# Sequence variation in a minibinder against the Bacillales UPF0398 protein GMB86_13035

The target was the UPF0398 protein GMB86_13035 from Bacillales.

Target sequence: MQVFLITGYKPHELGIFSEKHEGIRVIKHCIRSQILQLVEEGVQWFIISGQLGVEIWAAEEILTLKEEGYEMKLAVLPPFYEQEERWSETMKETYQRILSEADFTDFISKRPYQSPLQLKQKNDFLVDKSDGILLLYDTEQPGTPKYYLQAANIKNKRGHYPIRFITRYDIESAAEELREQDPNYWTQG

Starting binder sequence: MEVEDMSKEQLRKFAEKYKKIFSPDLAAYQKMLDYLDGKIKTKKELLKAFSYDELEDLMLAAEDQ

The two are predicted to dock like this:
Amino acid sequence: MQVFLITGYKPHELGIFSEKHEGIRVIKHCIRSQILQLVEEGVQWFIISGQLGVEIWAAEEILTLKEEGYEMKLAVLPPFYEQEERWSETMKETYQRILSEADFTDFISKRPYQSPLQLKQKNDFLVDKSDGILLLYDTEQPGTPKYYLQAANIKNKRGHYPIRFITRYDIESAAEELREQDPNYWTQG
Amino acid sequence: MEVEDMSKEQLRKFAEKYKKIFSPDLAAYQKMLDYLDGKIKTKKELLKAFSYDELEDLMLAAEDQ
Repeated sequence: MQVFLITGYKPHELGIFSEKHEGIRVIKHCIRSQILQLVEEGVQWFIISGQLGVEIWAAEEILTLKEEGYEMKLAVLPPFYEQEERWSETMKETYQRILSEADFTDFISKRPYQSPLQLKQKNDFLVDKSDGILLLYDTEQPGTPKYYLQAANIKNKRGHYPIRFITRYDIESAAEELREQDPNYWTQG
Repeated sequence: MEVEDMSKEQLRKFAEKYKKIFSPDLAAYQKMLDYLDGKIKTKKELLKAFSYDELEDLMLAAEDQ
């Protein structure tokens, strides 16, 4: 059974402060393409922690793909109870829907937030329990994905742990594909 | 060393390290400055002011070598 961790930037690390930001659609299109490639390669499960940003956007794409008839499963392993308590109502609703529709949900720490050790435990646990990672990260833009890459590299030194990047080129290619699919594209020329 | 255990002198150095890793516009950096200049009066109030995403970033910066 092949299990891939999906993670990447938080929204603020991408300069995204609105759920209506046009970049989200581009990123989701790119994530969808990468998920489908991994499924063709035999990946059956995708794991997220429920972190806002890339992980939530990936979960939304996975749920959409499942509705379209693709075979895959989603596991959501949050770090502790009520991680969403300080998010907007819209984000809480999205998160709670994803939890309810996931194929598996369990909390890494079965208590509310108490210390940063729970967040360290989350990062370590997710890499430990997966067979590879799909990571949205640009080496020119620092942020939290750096630390997932570090953990993934350590695991890959001990064995086999594939690291699949979503790169700037992948995002640019997805943006171009979306422009060509615009219904108004050929009505204007 | 965790932010809870830092003196103000240590926190000032840490805030610059955090800024270098994440960016000068981050809300957590400003919250640390607000504590250092007295707008946030206690360390307990400072720690409560961070979101969980900010607490993760702070933890990662504290462990970054």

All structures and binding effects described here, however plausible, were computed rather than measured.

1. The first design placed tryptophan at both Glu2 and Glu56 of the binder, with aspartate in place of Met59. Its predicted affinity sank below that of the template, meaning the best design so far, here the starting sequence. In helix 4, Glu56 had formed salt bridges with target Lys10 and Lys122, and Met59 had rested against target Pro116 and Lys120; the loop residue Glu2 had only grazed Pro116. The variant could not be placed reliably, so lost charge pairing and packing were only a likely explanation.

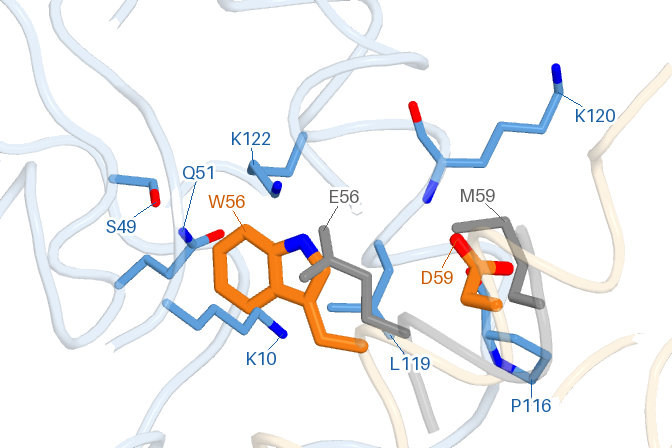
Tryptophan in place of Glu56 and aspartate in place of Met59 near target Lys10, Pro116, Lys120 and Lys122, with old side chains gray, new ones orange and target residues blue. Throughout, dashed lines are the polar contacts of just the one model drawn; a bond that most other predictions lack is treated as absent in the text.

2. With tyrosine in place of Leu55 and serine in place of Glu56, the modelled association was weaker than in the template. Leu55 had packed against target Tyr113, and no dependable arrangement emerged for the new residues. Serine, short and neutral, could not reproduce the salt bridges of Glu56, although the bulkier tyrosine may also have contributed.

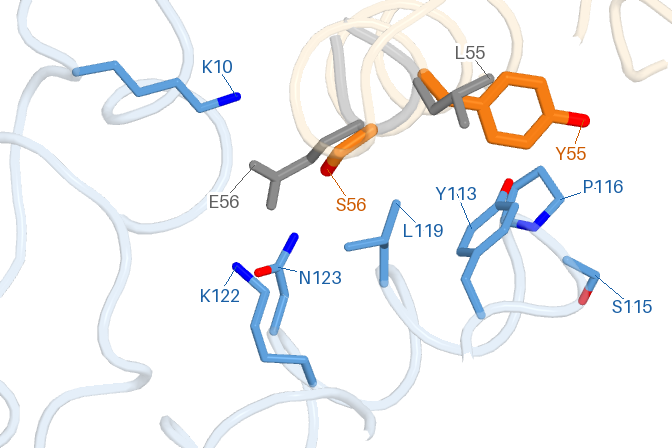
Tyrosine in place of Leu55 and serine in place of Glu56, with target Lys10, Tyr113 and Lys122.

3. Introduced into the template, proline in place of Phe22 produced a large predicted gain in binding. This loop position exchanged a contact with target Gly143 for one with Pro142. Elsewhere, binder Asp57 gained packing against target Lys10 and no longer lay close to the like charge of target Glu13. Proline restricts the backbone and may have settled the loop in a way that eased this repulsion. The design became the template.

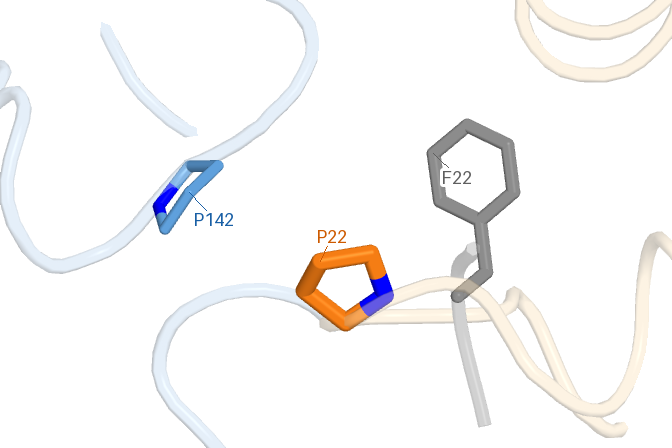
Proline in place of Phe22, with target Pro142.

4. Glutamate in place of Ser23, tyrosine in place of Asp25 and tryptophan in place of Glu56 left the computed hold on the target far looser. The loop residues Ser23 and Asp25 had touched target Glu13 and His12, respectively. No binding geometry could be trusted, but an acid introduced beside Glu13 and the removal of Glu56 from its two lysine partners were both plausible costs.

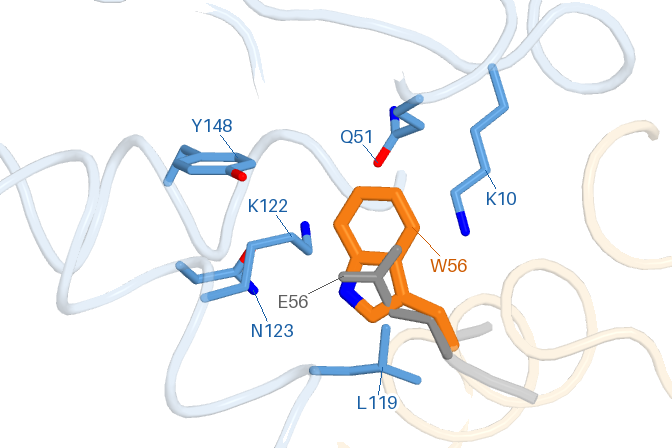
Tryptophan in place of Glu56, with target Lys10, Leu119 and Lys122.

5. With threonine in place of Pro24, the expected affinity fell far below the template's. Either residue merely brushed target His12. Binder Ser23 gained a backbone hydrogen bond to that histidine, while Pro22 lost its packing against target Pro142. Pro24 therefore seemed to matter by shaping the loop that positioned its neighbours.

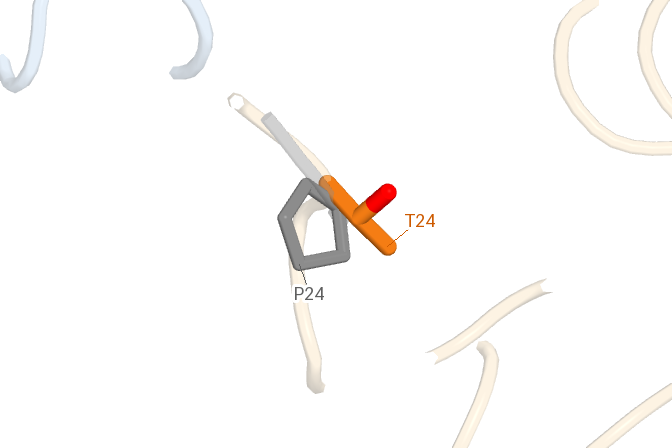
Threonine in place of Pro24, with no target residue near enough to be drawn.

6. In the design with tyrosine in place of Glu4, predicted binding was weaker than in the template. Neither residue at this loop position kept a steady contact with the target. Binder Tyr52 lost its packing against target Glu85, but the contacts did not explain how the mutation led to this.

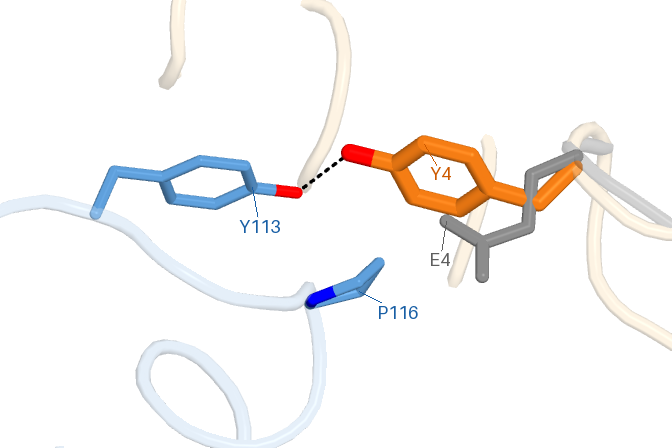
Tyrosine in place of Glu4, with target Tyr113 and Pro116.

7. Aspartate in place of Phe50 produced a large loss in computed binding. Phe50, in the loop before helix 4, had made a backbone hydrogen bond to target Arg86, whereas the variant's placement was uncertain. Since aspartate offers the same backbone groups, the aromatic ring may have been needed to support the local fold.

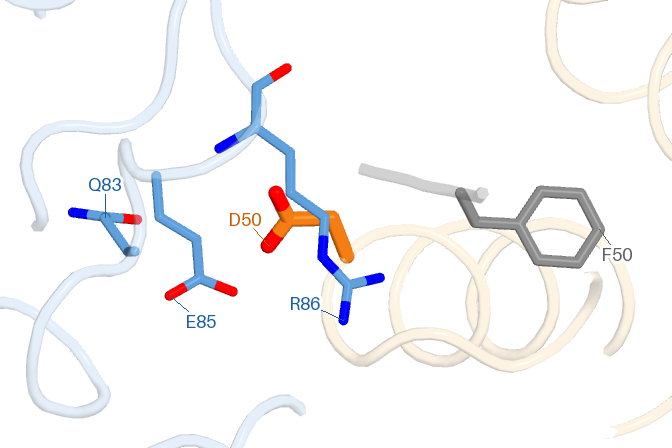
Aspartate in place of Phe50, with target Gln83, Glu85 and Arg86.

8. Tyrosine in place of Asp25 and methionine in place of Asp64 left the predicted grip much looser than the template's. Asp25 had lain against target His12, while Asp64, in helix 4, had paired with target Lys146 and both packed against and hydrogen-bonded to Tyr147. The new contacts could not be established. Methionine cannot form a salt bridge, a probable cost that could not be separated from the effect of the tyrosine.

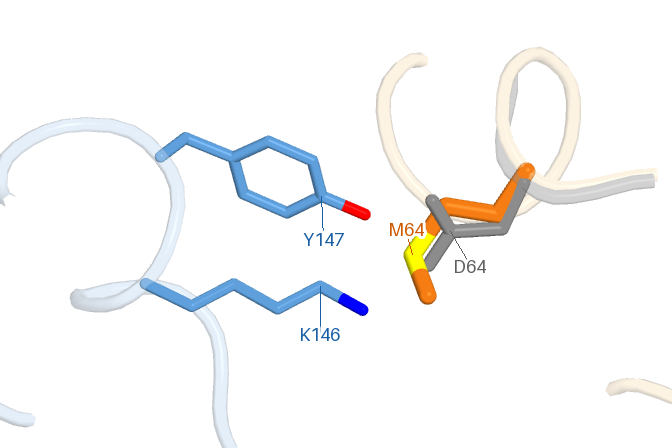
Methionine in place of Asp64, with target Lys146 and Tyr147.

9. With glutamate in place of Ala49, serine in place of Tyr52 and arginine in place of Leu55, modelled affinity dropped far below the template's. Ala49, in helix 3, had made no lasting contact, but Tyr52 had nestled among target Phe80, Gln83, Glu85, Arg86 and Tyr113, hydrogen-bonding to Glu85 and Arg86. No convincing complex was obtained. Serine was probably too small for that site, though the two added charges may have shared responsibility.

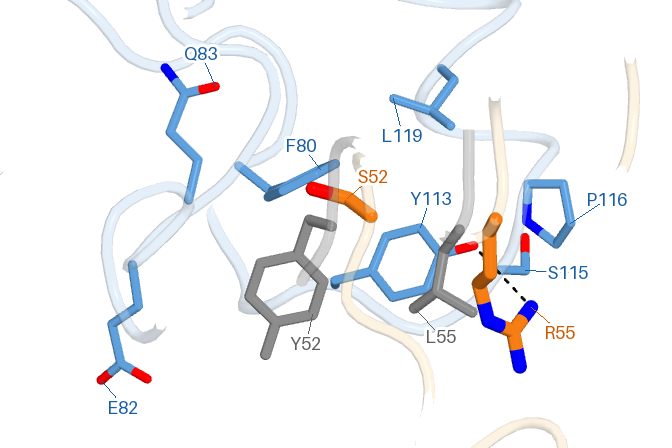
Serine in place of Tyr52 and arginine in place of Leu55, with target Phe80, Gln83 and Tyr113.

10. With proline in place of Leu26 and phenylalanine in place of Leu60, the predicted association was stronger than in the template. Pro26, in helix 2, reached target Phe17, whereas Leu26 had lacked a steady partner. Phe60, in helix 4, kept the packing against target Tyr147 but gave up a backbone hydrogen bond to it and a contact with Thr144. The new nonpolar contact, the meeting of two aromatic rings, or both could have accounted for the gain. Both mutations were carried forward.

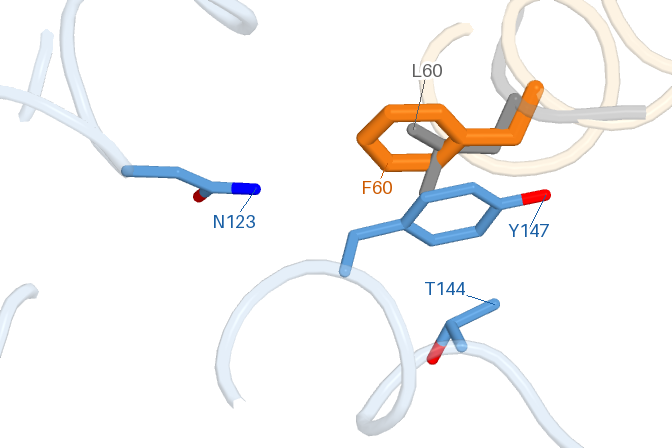
Phenylalanine in place of Leu60, with target Asn123, Thr144 and Tyr147.

11. Introduced together, tyrosine in place of Pro22, tyrosine in place of Asp53 and methionine in place of Phe60 produced a steep loss in predicted binding. Pro22 and Phe60 had met target Pro142 and Tyr147, respectively. Asp53, in helix 4, had made a backbone hydrogen bond to target Lys10 and a further hydrogen bond to Trp87. Without a reliable model of the complex, crowding at position 53 and a more flexible loop remained conjectures.

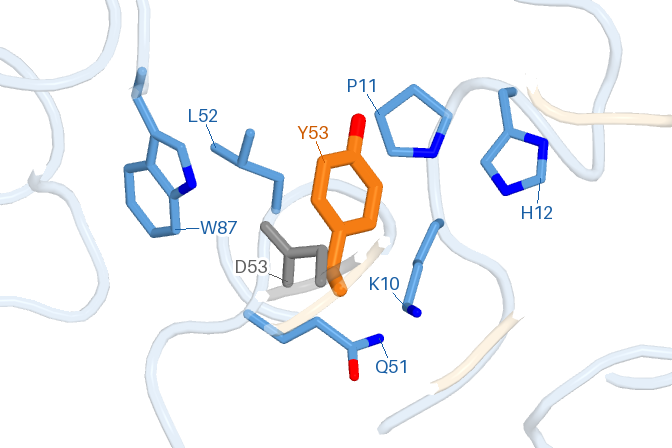
Tyrosine in place of Asp53, with target Lys10, His12 and Trp87.

12. Aspartate in place of Tyr52, tyrosine in place of Glu63 and methionine in place of Asp64 left the expected hold far looser. The mutations removed the broadly packed ring at one end of helix 4 and the acids paired with target Lys120 and Lys146 at the other. The variant found no well-defined position, perhaps because both ends had lost their anchors.

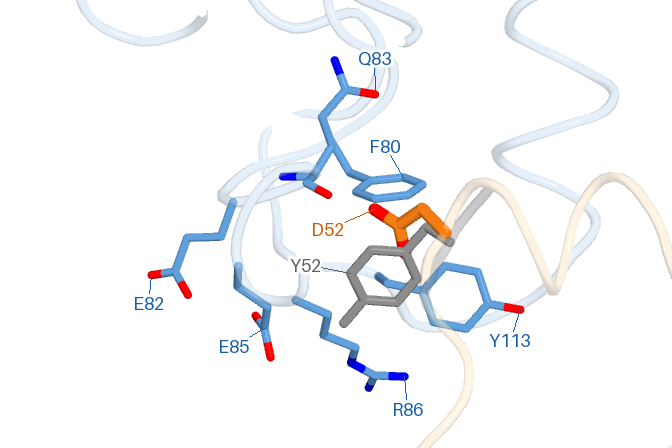
Aspartate in place of Tyr52, with target Phe80, Glu85, Arg86 and Tyr113.

13. With glutamate in place of Lys48, predicted affinity stayed about level with the template's. Both residues, in helix 3, made a backbone hydrogen bond to target Arg86, which probably explained why reversing the side chain's charge mattered so little. The mutation was not retained.

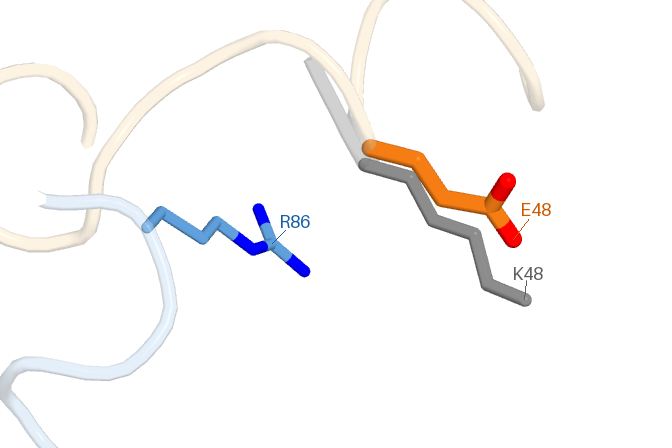
Glutamate in place of Lys48, with target Arg86.

14. With threonine in place of Asp25, tryptophan in place of Asp57 and glutamate in place of Asp64, computed binding was far weaker than in the template. Thr25 still touched target His12, and Glu64 kept the salt bridge to target Lys146, though not the hydrogen bond to Tyr147. In helix 4, Trp57 spread over target His12, Glu13, Gly143 and Thr144, but lacked the aspartate's salt bridge to Lys10 and hydrogen bond to His12. Binder Glu56 and Phe60 gained packing, while Glu2 and Pro22 lost theirs and Asp53 lost its backbone bond to target Lys10. The added packing apparently failed to compensate for the lost polar interactions.

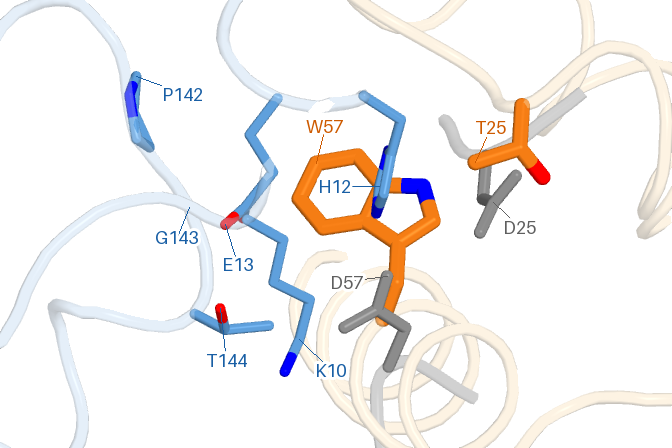
Tryptophan in place of Asp57 and threonine in place of Asp25, with target Lys10, His12, Glu13 and Thr144.

15. Introduced into the template, asparagine in place of Asp25, arginine in place of Lys48 and threonine in place of Ser51 produced a gain in predicted binding. Asn25 added a hydrogen bond to its packing against target His12, and Arg48 preserved the backbone bond to target Arg86. The loop residue Thr51 packed against target Arg86 and Trp87, which serine had scarcely reached. The new amide and the extra methyl group were plausible contributors, although neither was tested alone. All three mutations were kept.

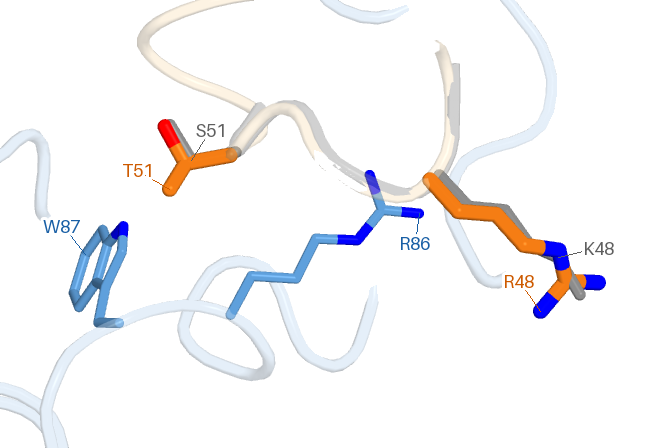
Threonine in place of Ser51 and arginine in place of Lys48, with target Arg86 and Trp87.

The best design overall was the fifteenth, which carried Pro22, Asn25, Pro26, Arg48, Thr51 and Phe60. It was predicted to bind far better than the starting sequence, and its interface was modelled with confidence.

Final binder sequence: MEVEDMSKEQLRKFAEKYKKIPSPNPAAYQKMLDYLDGKIKTKKELLRAFTYDELEDLMFAAEDQ

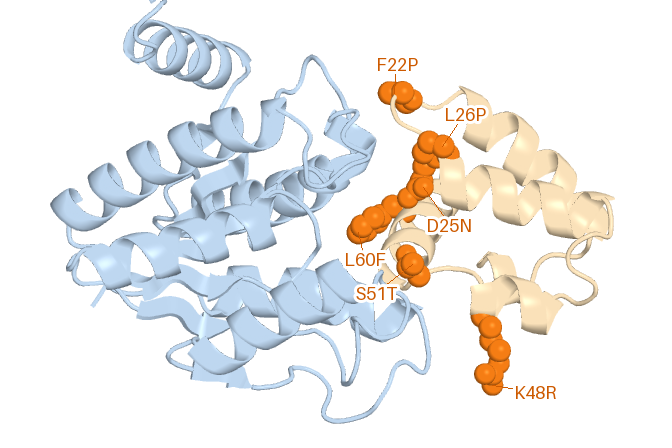
The final complex, with the target pale blue, the binder pale orange and the side chains that differ from the start as orange spheres.

Taken together, the predictions favored an acidic helix 4 facing the target's lysines: Glu56 with Lys10 and Lys122, Asp57 with Lys10, Glu63 with Lys120, and Asp64 with Lys146. Aromatic and nonpolar side chains completed this face, with Tyr52 in the target site around Phe80 and Arg86, and Leu55, Met59 and Phe60 against target Tyr113, Pro116 and Tyr147, respectively. Outside that helix, the models favored prolines at binder positions 22, 24 and 26, asparagine at 25 beside target His12, and threonine at 51 beside target Trp87. Position 48, which bonded through the backbone, tolerated either charge.

The predictions disfavored replacing the helix 4 acids with neutral or bulky residues and shrinking Tyr52, although that evidence came entirely from combined mutations. Single mutations gave the clearest guidance, favoring proline over phenylalanine at 22 and arguing against threonine in place of Pro24, aspartate in place of Phe50 and, less strongly, tyrosine in place of Glu4.